The target is the nickel uptake substrate-specific transmembrane region from Planctomycetaceae.

Target sequence: MKSKLLVPFLSVVLILSSGCGSQSGDMPEIAIVKGWVKLDGEPVKSASVIFQPEKGRPSVGHTDYDGNFELKYIADKKGAVLGNHKVSISTYKVEEIVESDERHEVPERIPEEYNTRTNLTASVEPGINEINFELNSSRK

Starting nanobody, numbered sequentially along its chain: EVQLQASGGGLVQAGGSLRLSCAASRSFLGFFIMGWYRQAPGKQRELVASISIFGDPIYPDSVKGRFAISRDNAENTVYLQMNSLKPEDTAVYYCNTEDSYGNQFWGQGTQVTVSS

Predicted complex (target, then binder):
């Protein structure tokens, strides 16, 4: 194994220790993931959708006005690693671009069983994945 | 702007323990990777431990079984418990977060010195 192949900081070392050796690249296999999010049948806009694999770096997407998202793994690479993921969907965020208030918190509207205590999972396979989330509000 | 404040470093004898903490100036809900890195003199900065928003930790083999990372989202704080410390663990330790847009934030380092 030659280290000059990598300008790698840490990534190659981590891959070697856990990677099984069959895929000798600097980056895990990534597949495109797109989908939508609805809550009680209505599109959820401006939500963060996080796919956390069993091992490795998560992927994140943001829903648009129609509730559609596409995941990014890193800034210039779309998709998510192959395999099983835990999924978190959240509308909470802090907006920093306000001249006077500096902080503007957007409240969470998604039940916690879909984010902080998520029961959502997804499997990412080679190719293009369309993975949709039909969420329901908490029961009384 | 996220500010990270690391503390808990110091001088300890080999075999001892230290607990580092890193407090963030705001909620961790927007961050999905948090961790600790270290840099010894003459070496590159290396990952020591990371933890997801779900609490799933990742360790390199060099610290596995000796170090434990945890997070407290209510306190916006991540911890690194370091046990069975060795002289080769001597380094400046940095905490780090990465948000959902790929932006990274770094704390100022805290020195850990392990004497033999």
């Amino acid at each position: 194994m030659k280290s000059k192949l990598l300008v790698p900081f840490l990534s190659v070392v981590l891959i070697l220790s856990s990677g099984c050796g069959s895929q000798s690249g600097d980056m895990p296999e990534i597949a495109i993931v797109k989908g939508w999010v609805k809550l009680d049948g209505e599109p959820v806009k401006s939500a963060s959708v996080i796919f956390q694999p069993e091992k490795g770096r998560p992927s994140v997407g943001h829903t648009d006005y129609d509730g559609n998202f596409e995941l990014k793994y890193i800034a210039d690479k779309k998709g998510a690693v192959l395999g099983n993921h835990k999924v978190s969907i959240s509308t909470y965020k802090v907006e920093e671009i306000v001249e006077s208030d500096e902080r503007h918190e957007v409240p969470e509207r998604i039940p916690e069983e879909y984010n902080t205590r998520t029961n959502l999972t997804a499997s990412v396979e080679p190719g293009i994945n369309e993975i949709n989330f039909e969420l329901n509000s908490s029961r009384k | 702007e996220v500010q990270l404040q690391a503390s808990g470093g110091g001088l300890v004898q080999a075999g001892g323990s230290l607990r580092l903490s890193c407090a963030a100036s705001r909620s961790f809900l927007g961050f999905f990777i948090m961790g600790w890195y270290r840099q010894a003199p003459g070496k590159q900065r290396e990952l020591v431990a990371s933890i997801s928003i779900f609490g799933d930790p990742i360790y390199p083999d060099s610290v596995k079984g000796r170090f434990a990372i945890s997070r407290d989202n209510a306190e916006n704080t991540v911890y690194l418990q370091m046990n069975s410390l060795k002289p080769e663990d001597t380094a400046v330790y940095y905490c780090n977060t990465e948000d959902s847009y790929g932006n990274q934030f770094w704390g100022q380092g805290t020195q850990v010195t392990v004497s033999s």

All structures and binding changes here are computed predictions, not laboratory measurements.

## Trial 1: positions 32 and 102

The binder's Phe32, in CDR1, rests against target Ile50, Pro58 and Val60, while Gly102 in CDR3 has no lasting contact. What does Phe32→Leu/Gly102→Asp do?

Result: The variant is expected to be a stronger binder and becomes the parent sequence, the base for further substitutions. Asp102 forms a salt bridge with target Lys72, Leu32 makes no consistent contact, and a shift brings binder Ile53 against target Ile50. The charge pair may help, but neither substitution is tested alone.

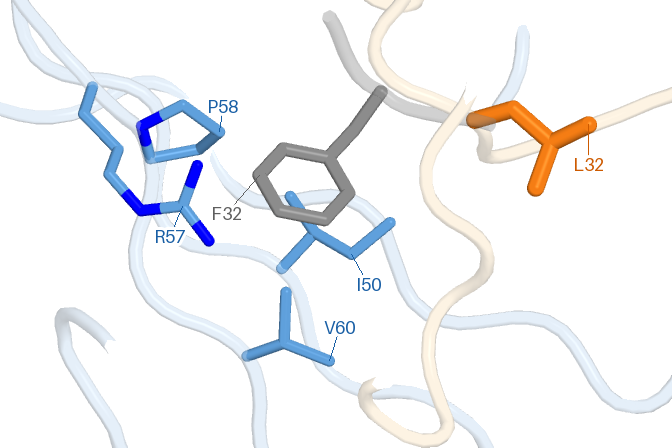
Phe32→Leu near target Ile50, Pro58 and Val60, with the old side chain gray, the new one orange and target residues blue. These views use one predicted model apiece and draw its polar contacts as dashes; the description keeps to bonds found in a majority of the models.

## Trial 2: position 100

Ser100 in CDR3 hydrogen-bonds to target Ser48 and His62, also engaging His62 through a backbone bond. How does Ser100→Leu fare?

Result: It is predicted to be highly advantageous and joins the parent sequence. Leu100 keeps the backbone bond and meets target Ile50, as does binder Phe54 after the nanobody resettles. Covering this hydrophobic surface probably outweighs the serine's hydrogen bonds.

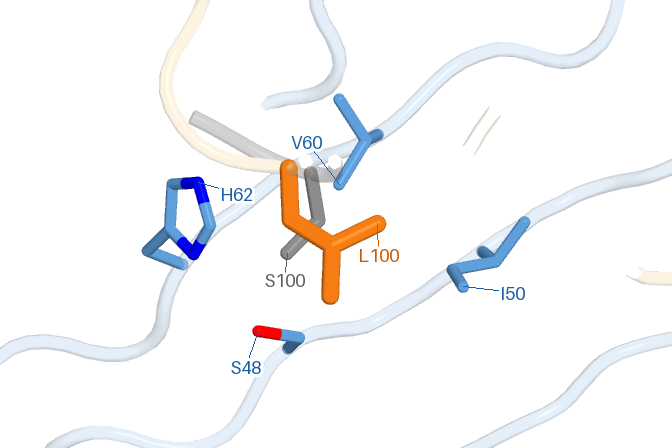
Ser100→Leu with target Ser48, Ile50, Val60 and His62.

## Trial 3: positions 53 and 58

In CDR2, Ile53 grazes target Ile50, and Ile58 lies against target Gly56 and Arg57. What follows from Ile53→Arg/Ile58→Phe?

Result: A much weaker binder is expected, and both are dropped. The nanobody docks differently, with Arg53 bonding to the backbone of target Tyr92 and Phe58 against target Lys55 and Gly56. A charge beside the hydrophobic patch may be unwelcome, though the added ring could also be responsible.

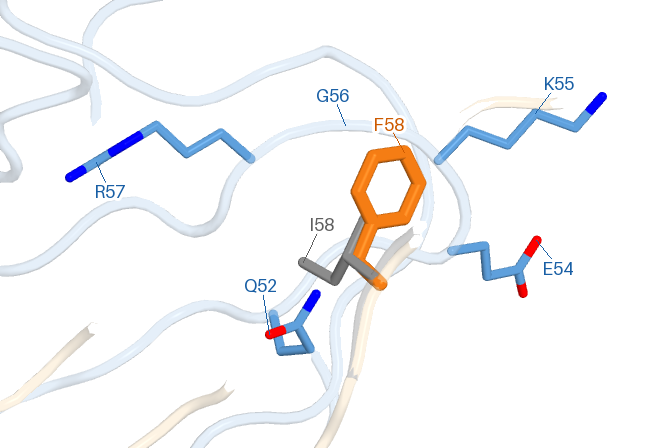
Ile58→Phe near target Lys55, Gly56 and Arg57, with the old binder laid onto the new pose.

## Trial 4: position 32

In the parent sequence, Leu32 now touches target Ile50 and Pro58. Does the isomer swap Leu32→Ile matter?

Result: The swap is predicted to be harmful, so leucine stays. Ile32 reaches target Val60 as well, but binder Ser52 loses its hydrogen bond to target Gln52 and its contact with target Pro58. Branching nearer the backbone may change how the loops sit.

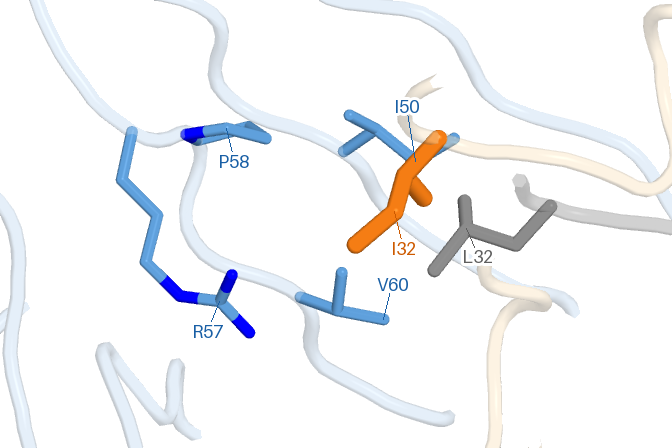
Leu32→Ile with target Ile50, Pro58 and Val60.

## Trial 5: positions 33 and 54

Ile33 in CDR1 leans on target Arg57 and Pro58, and Phe54 in CDR2 spans target Ile50, Gln52, Lys86 and Ser88. What is the effect of Ile33→Glu/Phe54→Asn?

Result: The pair is predicted to be severely damaging and is discarded. No reliable binding arrangement emerges, so new contacts cannot be described. Losing two nonpolar contact surfaces is a plausible cause, although their shares are unknown.

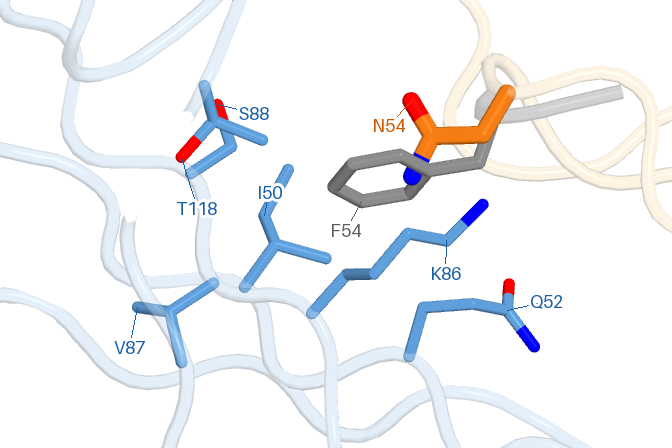
Phe54→Asn near target Ile50, Gln52, Lys86 and Ser88, with the variant laid onto the earlier design's pose.

## Trial 6: positions 29 and 98

Leu29 in CDR1 has no regular partner here, while Glu98 in CDR3 forms a salt bridge with target Arg57. How does Leu29→Tyr/Glu98→Ser compare?

Result: This variant is expected to be a far weaker binder, leaving the parent sequence unchanged. Tyr29 meets target Tyr92, but Ser98 only brushes target Arg57. The missing salt bridge may explain part of the loss, and the tyrosine could contribute too.

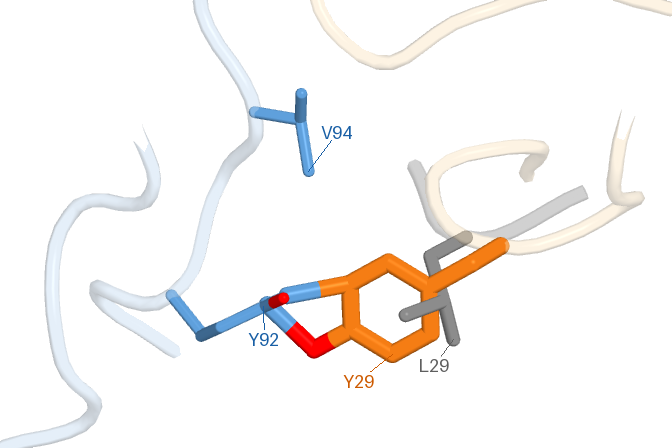
Leu29→Tyr with target Tyr92 and Val94.

## Trial 7: position 32

Leu32 sits against target Ile50 and Pro58. What happens with Leu32→Gln?

Result: Glutamine is predicted to be very harmful and is not kept. It hydrogen-bonds to target Ser48 and His62, with the nanobody docked another way. Its amide probably suits the nonpolar patch poorly, and since isoleucine also falls short, both shape and hydrophobicity seem to matter.

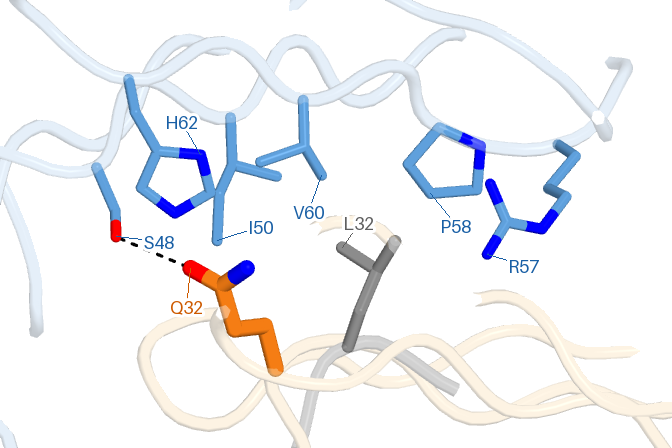
Leu32→Gln with target Ser48, Ile50, Pro58 and His62.

## Trial 8: position 58

The binder's Ile58 contacts the target loop at Gly56 and Arg57. Does Ile58→Glu change anything?

Result: It is predicted to be tolerated, without a gain, so the parent sequence stands. Glu58 hydrogen-bonds to the backbone of target Gly56. A polar contact can apparently replace the nonpolar one here.

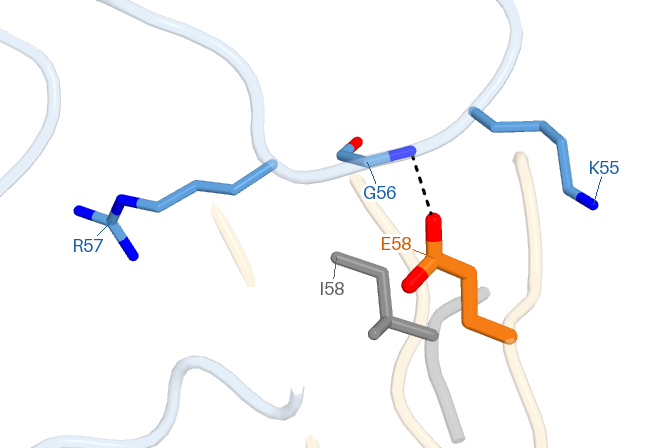
Ile58→Glu with target Lys55, Gly56 and Arg57.

## Trial 9: positions 32 and 52

Leu32 touches target Ile50 and Pro58. Ser52 in CDR2 also touches that proline and hydrogen-bonds to target Gln52. What comes of Leu32→Met/Ser52→Phe?

Result: Together they are predicted to be highly damaging, and neither is retained. The complex cannot be placed with confidence. A ring replacing the small serine may crowd the interface, but methionine's part cannot be separated out.

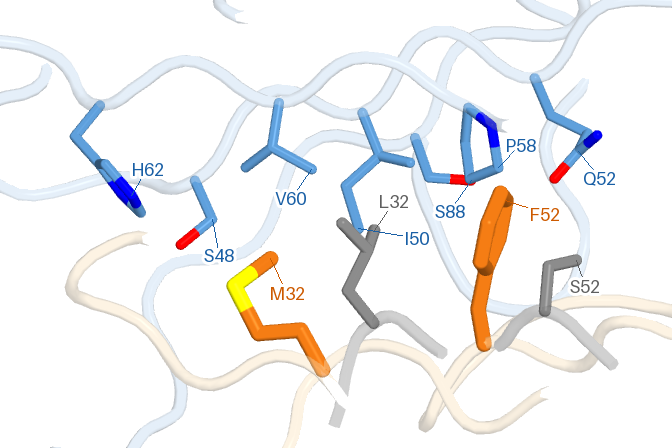
Leu32→Met/Ser52→Phe with target Ile50, Gln52, Pro58 and Val60.

## Trial 10: position 98

Glu98 pairs with the positive charge of target Arg57. How does Glu98→Ile perform?

Result: The variant is expected to be a weaker binder and is set aside. Ile98 finds no lasting partner. Binder Asp102 pairs with target Arg57 instead, while binder Asp56 loses its salt bridge to target Lys86. As in trial 6, removing the acid accompanies a loss, suggesting that it helps hold the nanobody in position.

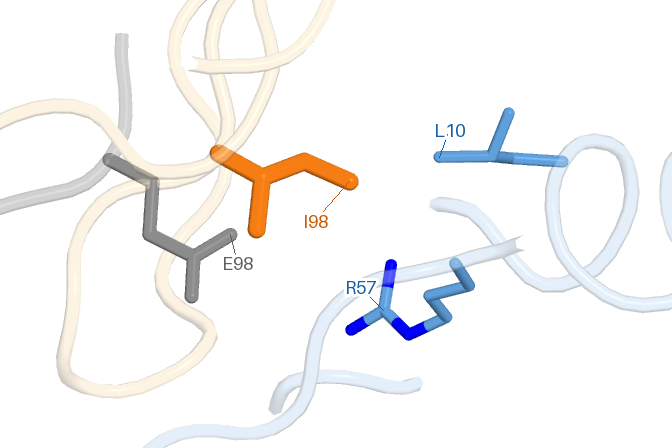
Glu98→Ile with target Arg57 and Leu10.

## Trial 11: position 102

Asp102 forms a salt bridge with target Lys72. What does Asp102→Leu bring?

Result: A much stronger binder is expected, and Leu102 enters the parent sequence. It nestles against target Val60, Lys72 and Ile74. Lysine has a long hydrocarbon stem, and burying it along with two hydrophobic neighbors is probably worth more than pairing with its charge.

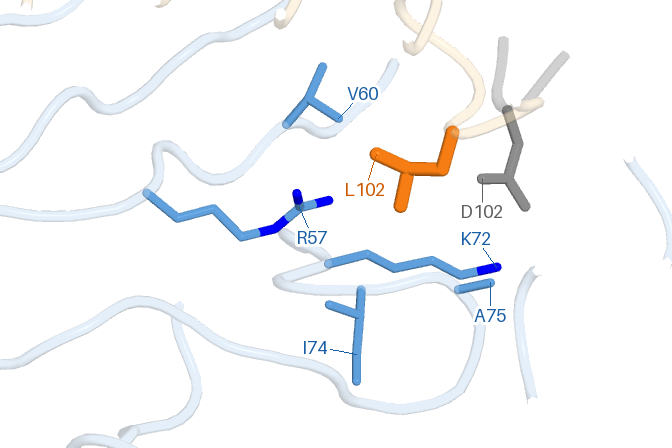
Asp102→Leu with target Val60, Lys72 and Ile74.

## Trial 12: position 26

Arg26 in CDR1 makes a salt bridge with target Glu96. What is the consequence of Arg26→Leu?

Result: The substitution is predicted to be harmless but no improvement, and arginine remains. Leu26 lies against target Arg103. Either the salt bridge contributes little or the new contact offsets its loss.

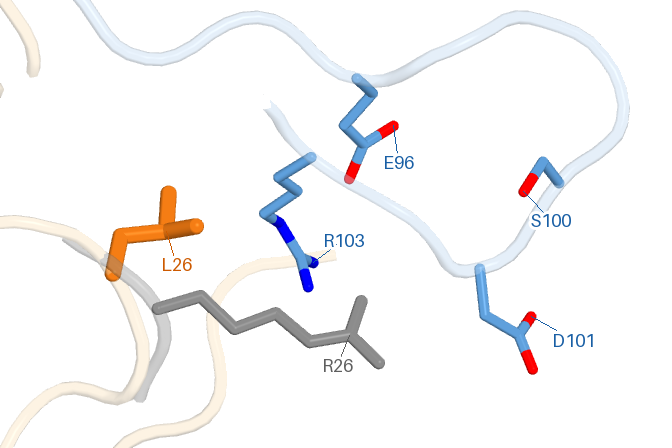
Arg26→Leu with target Glu96 and Arg103.

## Trial 13: positions 30 and 101

Gly30 in CDR1 makes no persistent contact, and Tyr101 in CDR3 rests against target His62. How does Gly30→Arg/Tyr101→Asn turn out?

Result: The combination is predicted to be helpful and becomes the parent sequence. Arg30 hydrogen-bonds to target Ser90, Asn101 to target His62, and binder Asp56 to target Gln52. Arginine's reach may add a useful contact, but this trial alone cannot assign the credit.

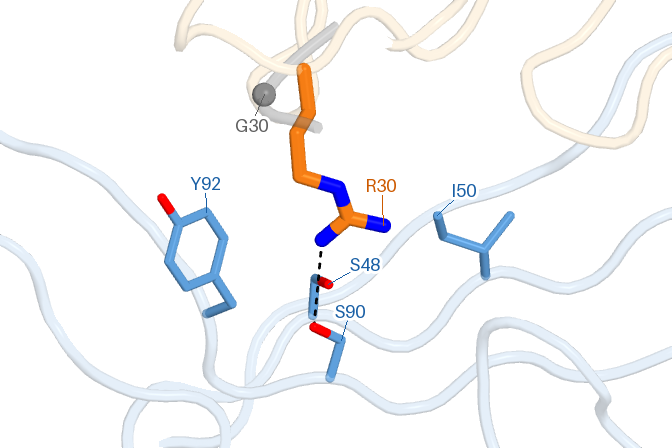
Gly30→Arg with target Ser90 and Tyr92.

## Trial 14: position 52

The binder's Ser52 hydrogen-bonds to target Gln52 and touches target Pro58. What does Ser52→Asp do?

Result: Aspartate is predicted to be damaging, so serine is retained. Asp52 still touches the glutamine but loses the hydrogen bond and the proline contact, and binder Phe28 leaves target Val94 and Arg103. Together with trial 9, this suggests a snug site suited to a small, neutral side chain.

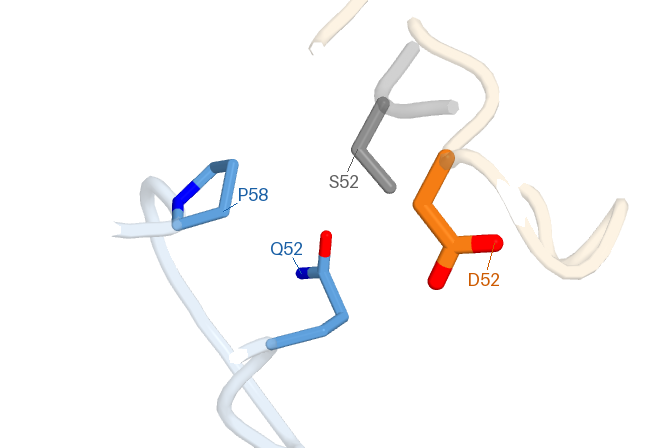
Ser52→Asp with target Gln52 and Pro58.

## Trial 15: positions 32 and 100

Leu32 now contacts target Ile50, Pro58 and Val60, and Leu100 has a backbone hydrogen bond with target His62. What if Leu32→Phe/Leu100→Ser restores both starting residues?

Result: The reversion is expected to give a far weaker binder and is not adopted. Phe32 has no stable contact, Ser100 bonds to target Ser48, and binder Arg30 and Ile33 lose target Ser90 and Arg57, respectively. The loss agrees with trial 2, though Leu100's listed backbone contact alone does not explain it and Phe32 may share the responsibility.

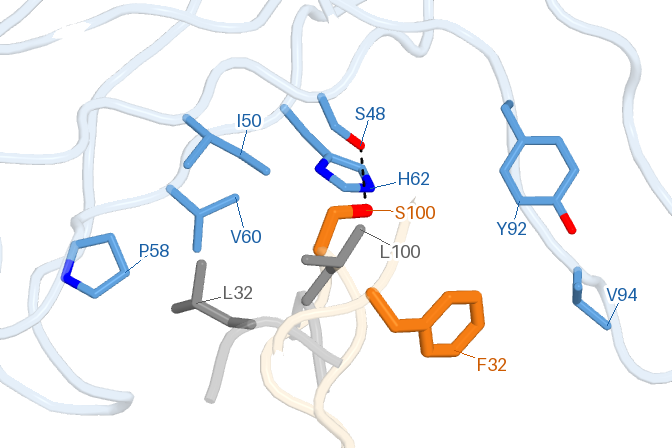
Leu32→Phe/Leu100→Ser with target Ser48, Ile50, Pro58, Val60 and His62.

## Trial 16: position 101

Asn101 hydrogen-bonds to target His62. What difference does Asn101→Tyr make?

Result: Tyrosine is predicted to be tolerated, with essentially no change, and the parent sequence keeps asparagine. The ring lies against the same histidine, so either kind of contact seems to serve. This points to Arg30 as the likelier source of the gain in trial 13.

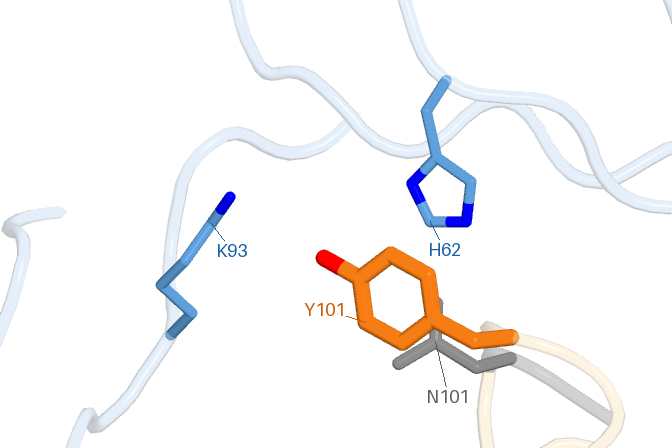
Asn101→Tyr with target His62 and Lys93.

## What this target wants

The best design comes from trial 13 and carries Phe32→Leu/Gly30→Arg/Ser100→Leu/Tyr101→Asn/Gly102→Leu. It is expected to be a much stronger binder than the starting nanobody, and its interface is modelled with confidence.

Final sequence: EVQLQASGGGLVQAGGSLRLSCAASRSFLRFLIMGWYRQAPGKQRELVASISIFGDPIYPDSVKGRFAISRDNAENTVYLQMNSLKPEDTAVYYCNTEDLNLNQFWGQGTQVTVSS

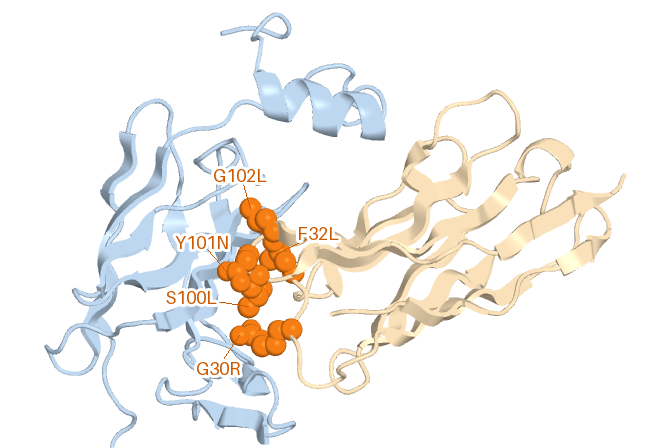
The whole final complex, with the target pale blue, the binder pale orange and side chains that differ from the start as orange spheres.

The predictions favor hydrophobic coverage of target Ile50, Pro58, Val60 and Ile74. Leucines at binder positions 100 and 102 give the clearest gains, each replacing a polar residue that already had partners. Leucine is also preferred at 32. Binder Ile33, Ile53 and Phe54 complete this surface, although they are changed only in paired substitutions.

Around that patch, the predictions favor an acid at binder position 98 facing target Arg57, a small neutral serine at 52 beside target Gln52, and probably an arginine at 30 reaching target Ser90. Binder positions 26, 58 and 101 accept both polar and nonpolar alternatives.

The changes to avoid, on these predictions, are isoleucine or glutamine at binder position 32, aspartate and possibly bulk at 52, loss of the acid at 98, and polar replacements for the side chains covering the hydrophobic patch.